Engineer: The surface this binder covers on the bacterial transcriptional regulator MraZ is a largely hydrophobic patch of helices, strands and loops, bordered by charged side chains.

The target sequence is: MFYGEYNHTIDRKGRIILPARFRDTCKESGIEKFFITRGLDKCIFMFSDEEWRVQEQRFKGMSFTKQEARSFNRMFFSGAADVAPDRQGRFIVPQYLKDYANIKRDVTVIGVSNRIEIWNSTSWKDFSTNSQNSFEQTAENILNL

The starting design, a 63-residue minibinder, is: DDYDDYSDEEKEALAKMAAILIIALDNGRSGLTSAQMYDLFVSYFRRKGDEIGLRAAERLFFS

Modelled complex:
């Protein structure tokens, strides 16, 4: 759904712009609102409203005790924020998420099929130079299927 | 259970745990039990040497 890698700068008002290709995808799919949260590797995860609800349903499908359900509500909603890009596709990321991802000026926005990731551009270059060892290894290690 | 009592580092660990579950679910791991989820989180944090993450996972599941 979302694919590719796009480099942008934050504007003077601290707004990030969705790439034109992603804005086109949003128009085609009727996407107007997103949820953003901390990602795994010092990036920001960004989900359409619909995809965020898919994640909610997946979590609800897990077998929880009452204590666990309360705990996972905290985990799932911890630090998440909703954003609605304006007509030009611009949105503001809360400062605590910018701090987490070290977002200052140069950003790289990538599509990862069902989500968007927002990175500090230097961090992305460092990650992607070593990404075969980092991202693929992390996914395989976590899943240990 | 009070999110405001978590330190910023613990809140970051909570977000990482959510991200781990998202990745696991995207890769076909549905129906995870509490113990399986805990094992996933501990595995990740041990490999990263993340002591705060280990304590946050323990706090979340066992306090």
């Amino acid at each position: 759904m979302f694919y590719g890698e796009y480099n942008h700068t934050i504007d003077r008002k601290g707004r990030i712009i969705l790439p034109a290709r992603f804005r086109d995808t949003c128009k085609e799919s009727g996407i107007e609102k997103f949820f953003i949260t901390r990602g795994l590797d010092k990036c920001i995860f960004m989900f359409s409203d619909e995809e965020w609800r898919v994640q909610e349903q997946r979590f609800k499908g897990m077998s929880f005790t009452k204590q666990e359900a309360r705990s996972f509500n905290r985990m799932f909603f911890s630090g998440a924020a909703d954003v609605a890009p304006d007509r030009q596709g611009r949105f503001i990321v809360p400062q605590y998420l910018k701090d987490y991802a070290n977002i200052k000026r140069d950003v790289t926005v990538i599509g990862v099929s069902n989500r968007i990731e927002i990175w500090n551009s230097t961090s992305w270059k460092d990650f992607s130079t070593n990404s075969q060892n980092s991202f693929e290894q992390t996914a395989e290690n976590i899943l240990n299927l | 259970d009070d999110y405001d009592d978590y330190s910023d580092e613990e809140k970051e660990a909570l977000a990482k745990m959510a991200a781990i579950l998202i990745i696991a679910l995207d890769n076909g791991r549905s129906g995870l039990t509490s113990a399986q989820m805990y094992d996933l989180f501990v595995s990740y944090f041990r490999r990263k040497g993340d002591e705060i993450g280990l304590r946050a996972a323990e706090r979340l599941f066992f306090s």

How do they fit together?

Analyst: The structures are generated by a model, and every effect on binding is predicted from them, not measured. The binder's first helix lies across the target's Leu40, Phe45, Phe59, Met62 and Met75. Toward either end are salt bridges, from binder Glu12 to target Lys42 and from binder Asp26 to target Arg58 and Arg115. Two more helices and the loops add surrounding contacts.

Engineer: Take that as the baseline, meaning the best design so far. What do F61V and S63A do at the binder's C-terminal end?

Analyst: Predicted binding is about the same, and neither is kept. Valine loses the contact that the larger phenylalanine makes with target Phe72, and the backbone hydrogen bond from position 63 to target Gln67 fades. Binder Leu60 picks up target Met75, which may compensate.

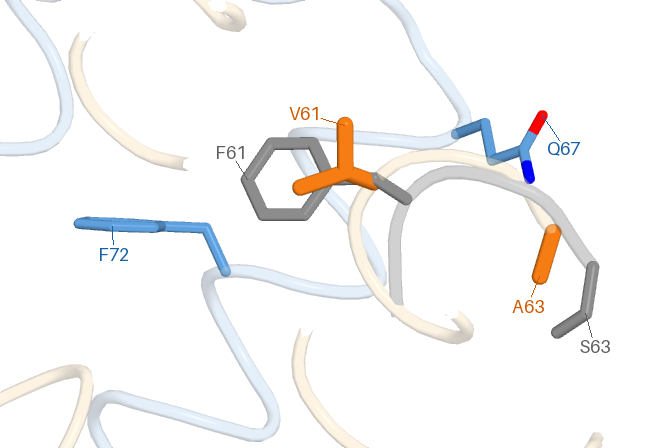
F61V and S63A beside target Gln67 and Phe72, with old side chains in gray, new ones in orange and target residues in blue. Only one of the repeated predictions is pictured each time, with dashes for its possible hydrogen bonds; the description keeps to bonds found in a majority of the models.

Engineer: What about L25A, in the first helix?

Analyst: It makes no appreciable difference to predicted binding, so the baseline stands. Leucine rests against target Arg58 and Met62, while alanine reaches only Arg58. Other contacts appear, including a backbone hydrogen bond between binder Leu32 and target Ser63. Leucine's extra bulk seems dispensable.

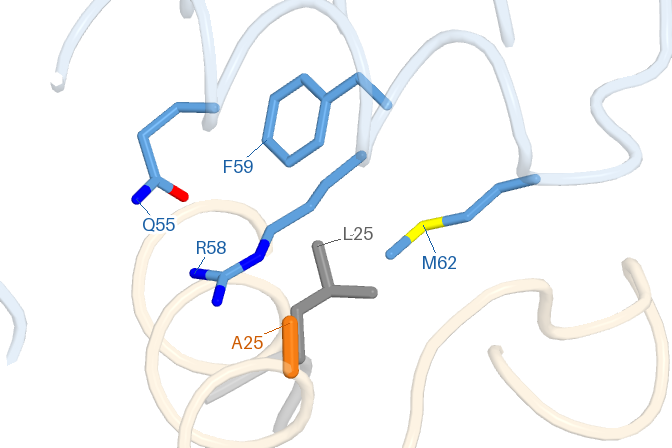
L25A with target Gln55, Arg58, Phe59 and Met62.

Engineer: And M17F with A18Y, midway along that helix?

Analyst: The pair is predicted to weaken binding and is dropped. In the baseline, binder Ala18 sits against target Met75, which binder Met17 only grazes. The variant cannot be placed reliably on the target. Two adjacent rings may crowd the interface, but there are no dependable contacts to show it.

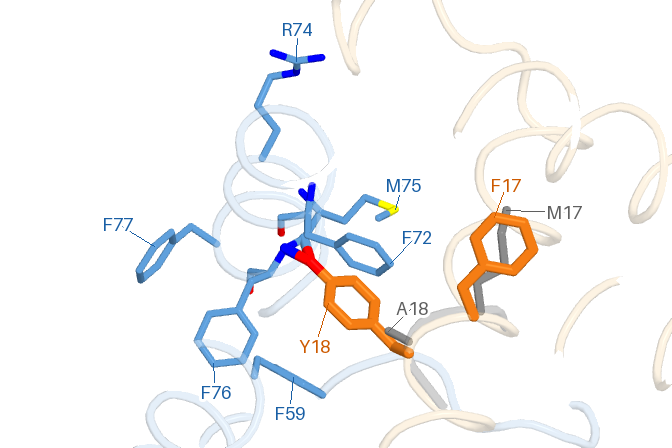
M17F and A18Y near target Phe59, Phe72, Met75, Phe76 and Phe77.

Engineer: How does A15G, in the same helix, fare?

Analyst: It gives a predicted gain and becomes the baseline. Alanine's methyl group presses against target Arg38, whereas glycine hardly meets it, and binder Lys16 also loses target Leu40. Those lost contacts don't explain a gain. Glycine usually costs helix stability, but here it may let the helix settle more comfortably beside the target strand.

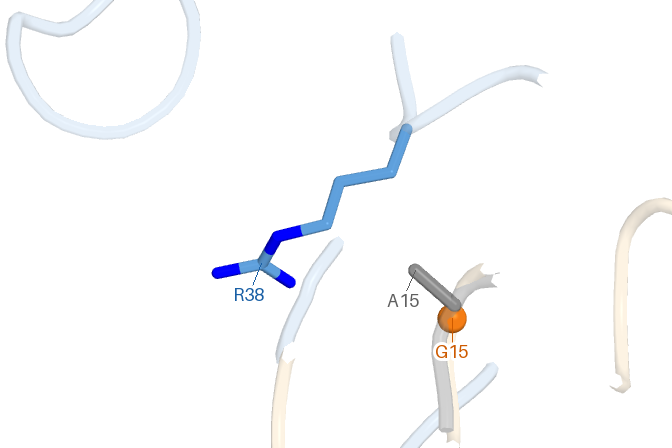
A15G opposite target Arg38.

Engineer: What follows from L25F in the first helix and Q36M in the second?

Analyst: Predicted binding is essentially unchanged, and neither carries forward. The ring retains leucine's contacts with target Arg58 and Met62 and adds Phe59, while neither side chain at binder position 36 engages the target consistently. More hydrophobic contact is not automatically useful.

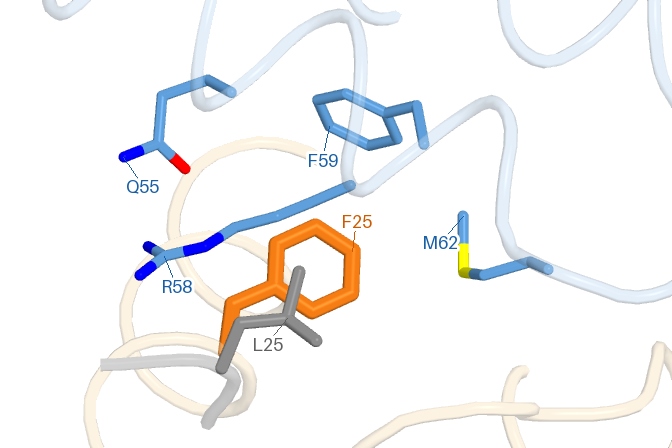
L25F among target Gln55, Arg58, Phe59 and Met62.

Engineer: What about E12D and M17Q, both in the first helix?

Analyst: They bring a large predicted loss and are discarded. Binder Glu12 normally pairs with target Lys42 and lies against Tyr100, while binder Met17 now contacts target Phe72. The variant has no trustworthy bound arrangement. Aspartate may be too short for the salt bridge, and glutamine too polar for its surroundings, but the effects cannot be separated.

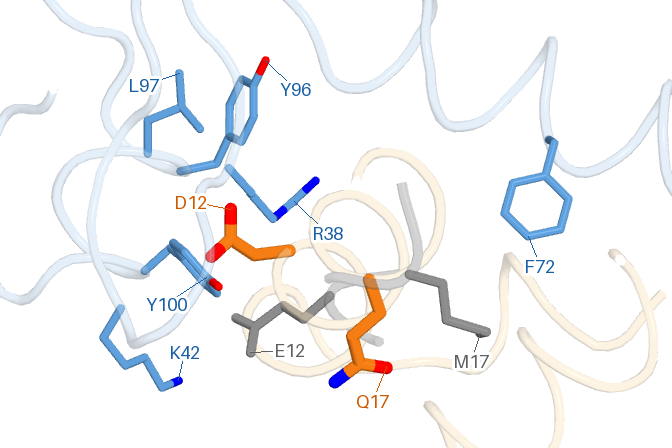
E12D and M17Q, laid onto the earlier design's pose, with target Arg38, Lys42, Phe72 and Tyr100.

Engineer: And R29K, in the loop after the first helix, with F61I in the third?

Analyst: Binding is predicted to weaken, so the baseline holds. Lysine preserves arginine's contact with target Leu143, but isoleucine only skims target Glu68, where phenylalanine rests in this baseline. The first helix also loses contacts with target Phe76, Ile142 and Leu143, so the cost may be indirect.

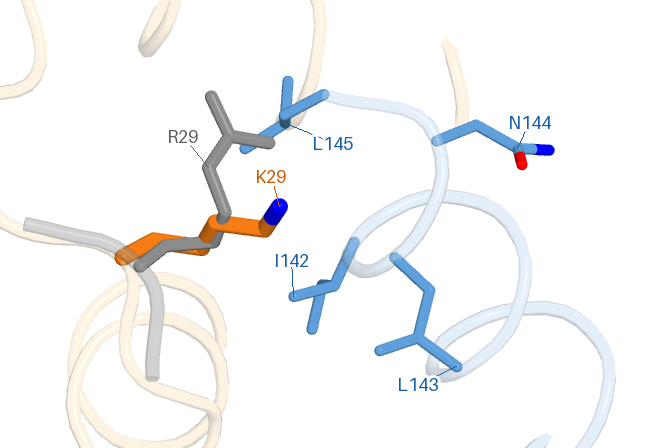
R29K beside target Ile142, Leu143, Asn144 and Leu145.

Engineer: What happens when L25A comes with D2E, in the N-terminal loop?

Analyst: This variant is predicted to strengthen binding, and both substitutions join the baseline. The longer glutamate just reaches target Arg74, where aspartate has no lasting partner. Binder Ala25 again keeps target Arg58 and gives up Met62, and binder Lys16 regains target Leu40. Charge attraction could help, but the neutral result for L25A comes from a different baseline, so D2E cannot take sole credit.

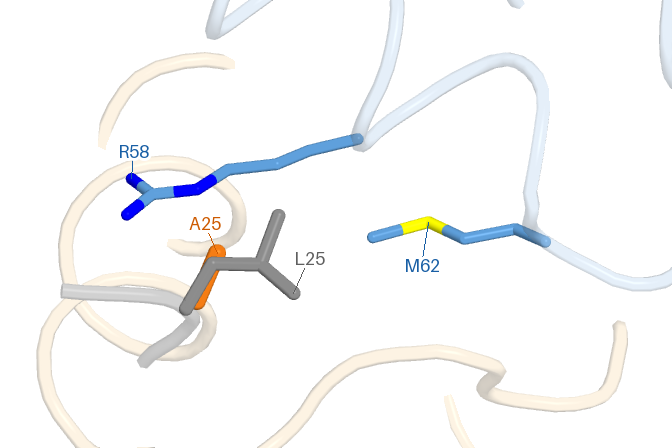
L25A with target Arg58 and Met62.

Engineer: How about N27M at the end of the first helix, with G31W in the following loop?

Analyst: That is a predicted loss, and neither stays. Methionine trades asparagine's contact with target Leu143 for Glu136, Ala139, Glu140 and Leu145. Tryptophan lies on target Gly61 and Ser63, in a region glycine scarcely meets. However, binder Ile20 and Ile23 both lose target Ile142, suggesting that the added bulk displaces useful packing.

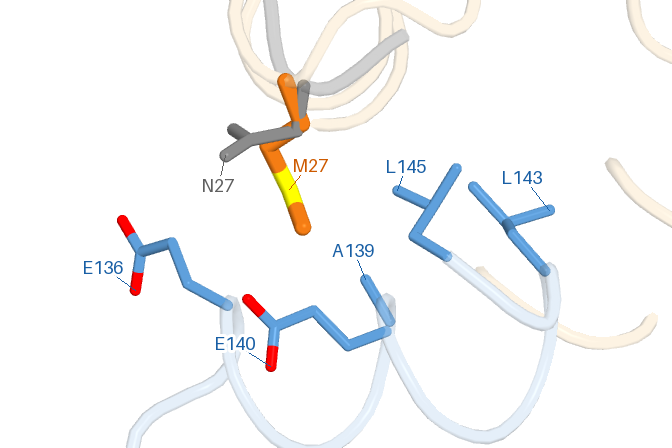
N27M with target Glu136, Ala139, Glu140, Leu143 and Leu145.

Engineer: What do M17L in the first helix and F41E in the second do?

Analyst: They are predicted to weaken binding sharply and are left behind. Both original side chains contact target Met75, and neither replacement holds on to the target. Leucine branches where methionine is long and flexible, and glutamate brings a charge into a greasy region. Either could contribute.

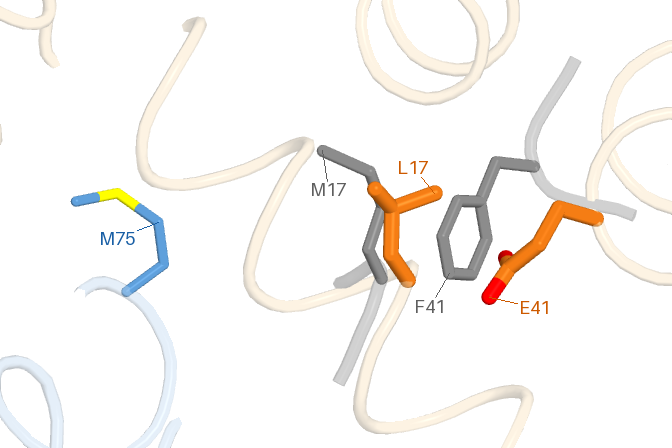
M17L and F41E around target Met75.

Engineer: And I20V alone, in the first helix?

Analyst: The predicted loss is large, so isoleucine stays. It spans target Leu40 and Ile142, whereas valine, one carbon smaller, only brushes Leu40. New polar contacts elsewhere, including a salt bridge from binder Lys48 to target Asp41, apparently cannot replace that hydrophobic fit.

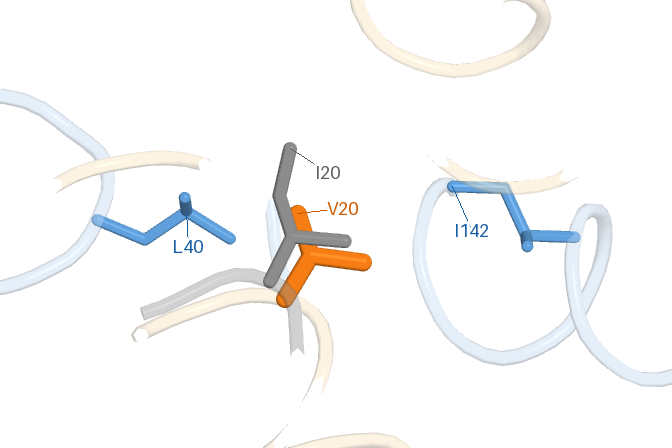
I20V with target Leu40 and Ile142.

Engineer: What about M37E and S43T in the second helix?

Analyst: Predicted binding weakens greatly, and both are rejected. Methionine contacts target Met62 and Phe64, but glutamate retains only Phe64. Threonine loosens serine's contact with target Leu145. Partly burying a carboxylate is a plausible cost, though this variant doesn't isolate it.

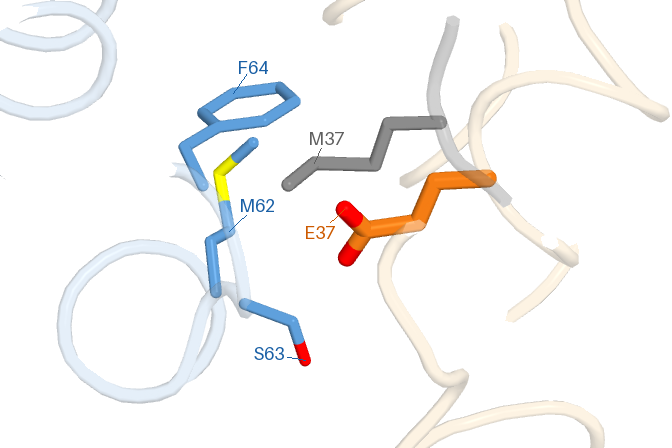
M37E beside target Met62, Ser63 and Phe64.

Engineer: How does A18F in the first helix fare with R47T in the second?

Analyst: Together they give a predicted gain and form the new baseline. Where alanine meets target Met75, phenylalanine reaches an aromatic cluster of Trp52, Phe76 and Phe77. Binder Tyr3 and Tyr6 now cover target Met75. Threonine gives up arginine's hydrogen bond to the backbone of target Asn141. Burying the ring looks helpful, but the pair alone cannot establish that.

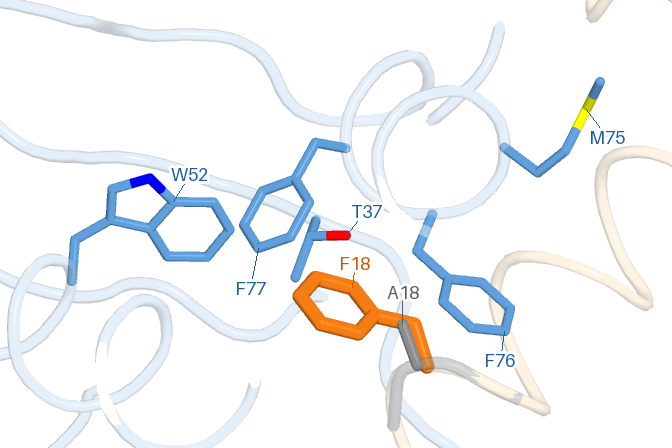
A18F with target Thr37, Trp52, Met75, Phe76 and Phe77.

Engineer: And E2R near the N-terminus, with L14Y in the first helix?

Analyst: A predicted loss leaves the baseline in place. Arginine loses glutamate's light contacts with target Arg74 and Met75, perhaps through repulsion from Arg74. Tyrosine meets target Met75 just as leucine does, so its larger, more polar side chain finds no new partner.

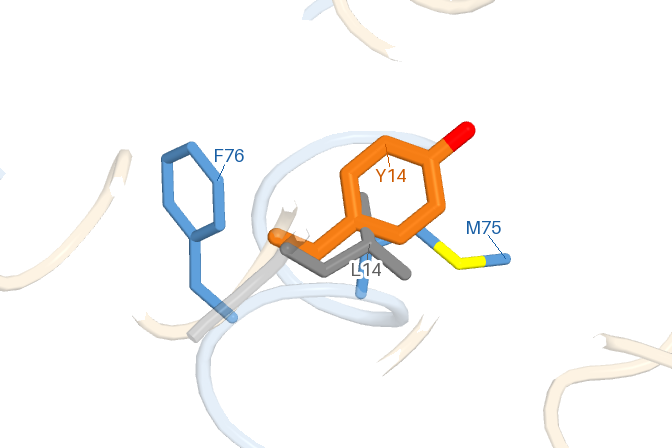
L14Y next to target Met75 and Phe76.

Engineer: What about E12L and N27K, toward opposite ends of the first helix?

Analyst: They are predicted to weaken binding substantially and aren't retained. Leucine still lies against target Tyr100 but cannot make glutamate's salt bridge to Lys42. The new lysine makes only glancing contact with target Leu143, where asparagine sits closely. Both ends of the helix may be less well secured.

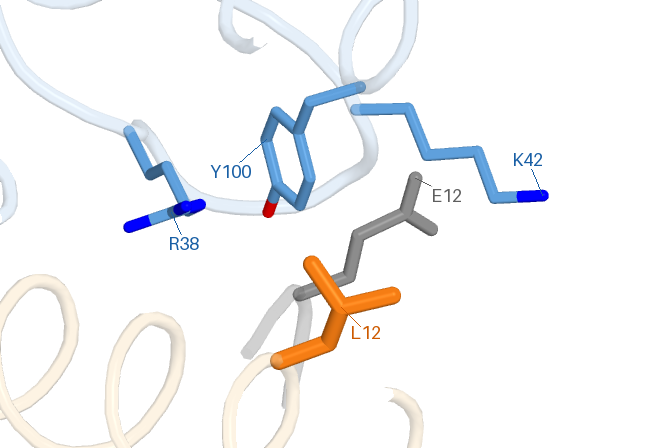
E12L near target Arg38, Lys42 and Tyr100.

Engineer: What comes of G15A with its neighbour K16D?

Analyst: There is a large predicted loss, so neither is adopted. Alanine contacts target Arg38 and Tyr100. Aspartate keeps lysine's contact with target Leu40, loses Tyr100 and hydrogen-bonds to the backbone of Asp41. Although a positive charge near target Lys42 is removed, the binder shifts and its first helix loses contacts with target Phe76 and Phe77. That disruption may outweigh any local benefit.

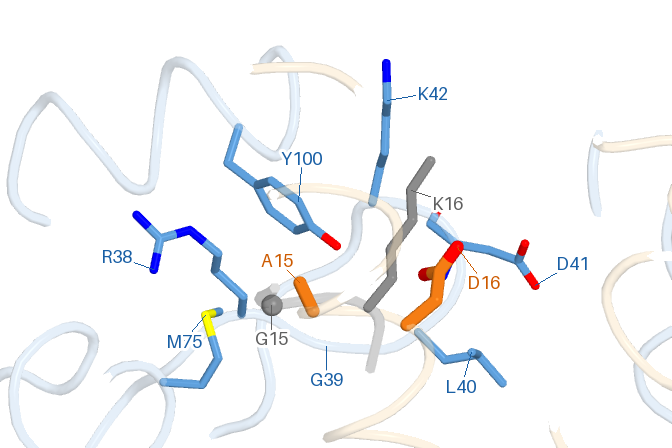
G15A and K16D with target Arg38, Leu40, Asp41, Lys42 and Tyr100.

Engineer: And E12F by itself?

Analyst: It is predicted to weaken binding severely, and glutamate stays. Phenylalanine might seem a natural partner for target Tyr100, but it cannot pair with Lys42, and the variant has no reliable placement. With the aspartate and leucine variants, this suggests that binder position 12 needs both charge and reach.

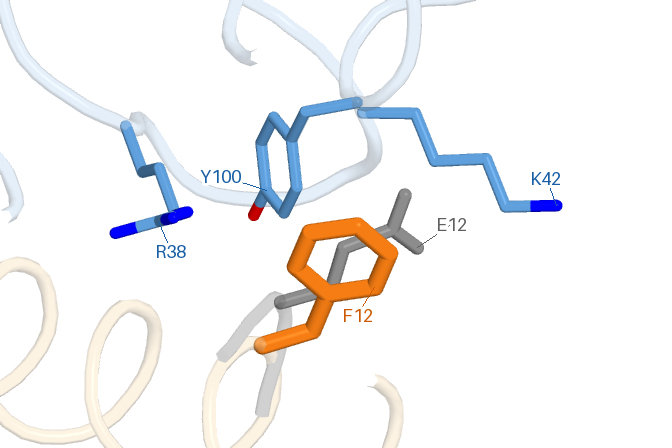
E12F with target Arg38, Lys42 and Tyr100.

Engineer: What does F18A do on its own?

Analyst: It causes a large predicted loss, so phenylalanine remains. Alanine loses target Trp52 and Phe77 and only grazes Phe76, which binder Met17 and Leu21 also lose. Because binder Thr47 is unchanged, this isolates the ring's value in this baseline. The earlier tyrosine variant may differ because of its hydroxyl, its accompanying M17F or its different baseline.

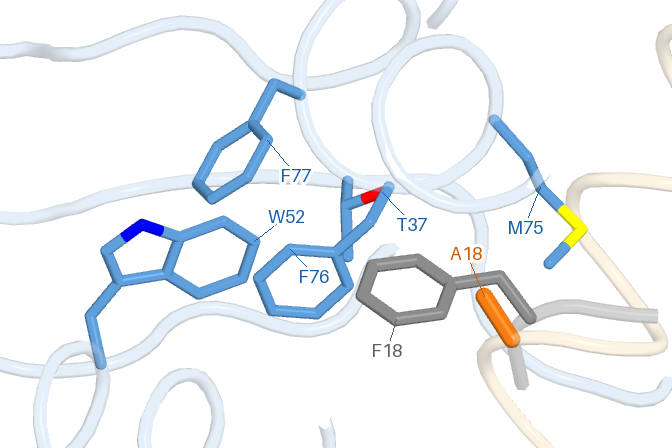
F18A with target Thr37, Trp52, Met75, Phe76 and Phe77.

Engineer: Which design comes out best overall?

Analyst: The one carrying D2E, A15G, A18F, L25A and R47T. It has a confidently modelled interface and a large predicted gain over the start.

Its sequence is: DEYDDYSDEEKEALGKMFAILIIAADNGRSGLTSAQMYDLFVSYFRTKGDEIGLRAAERLFFS

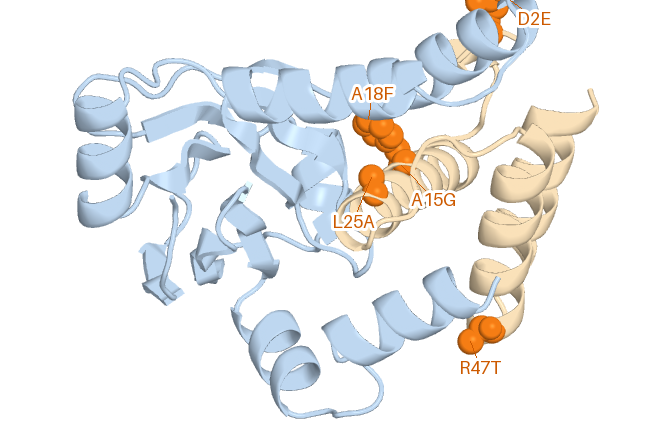
The whole final complex, with the target in pale blue, the binder in pale orange and side chains that differ from the start as orange spheres.

Engineer: So what does this target want from a binder?

Analyst: The predictions favor a closely fitted hydrophobic helix with a charged anchor. The clearest preferences are binder Phe18 among target Trp52, Phe76 and Phe77, binder Ile20 across target Leu40 and Ile142, and binder Glu12 paired with target Lys42. Glycine is favored over alanine at binder position 15, and alanine is enough at 25. Binder Met17, Met37 and Phe41 appear to support the hydrophobic face, though that evidence comes from paired substitutions. Binder Asp26 keeps its salt bridges, but no variant tests it.

The predictions argue against shortening Ile20, shrinking Phe18 or replacing Glu12 on the binder, and against putting acids into its hydrophobic face. They also discourage adding peripheral contacts at the expense of existing packing on target Phe76 or Ile142.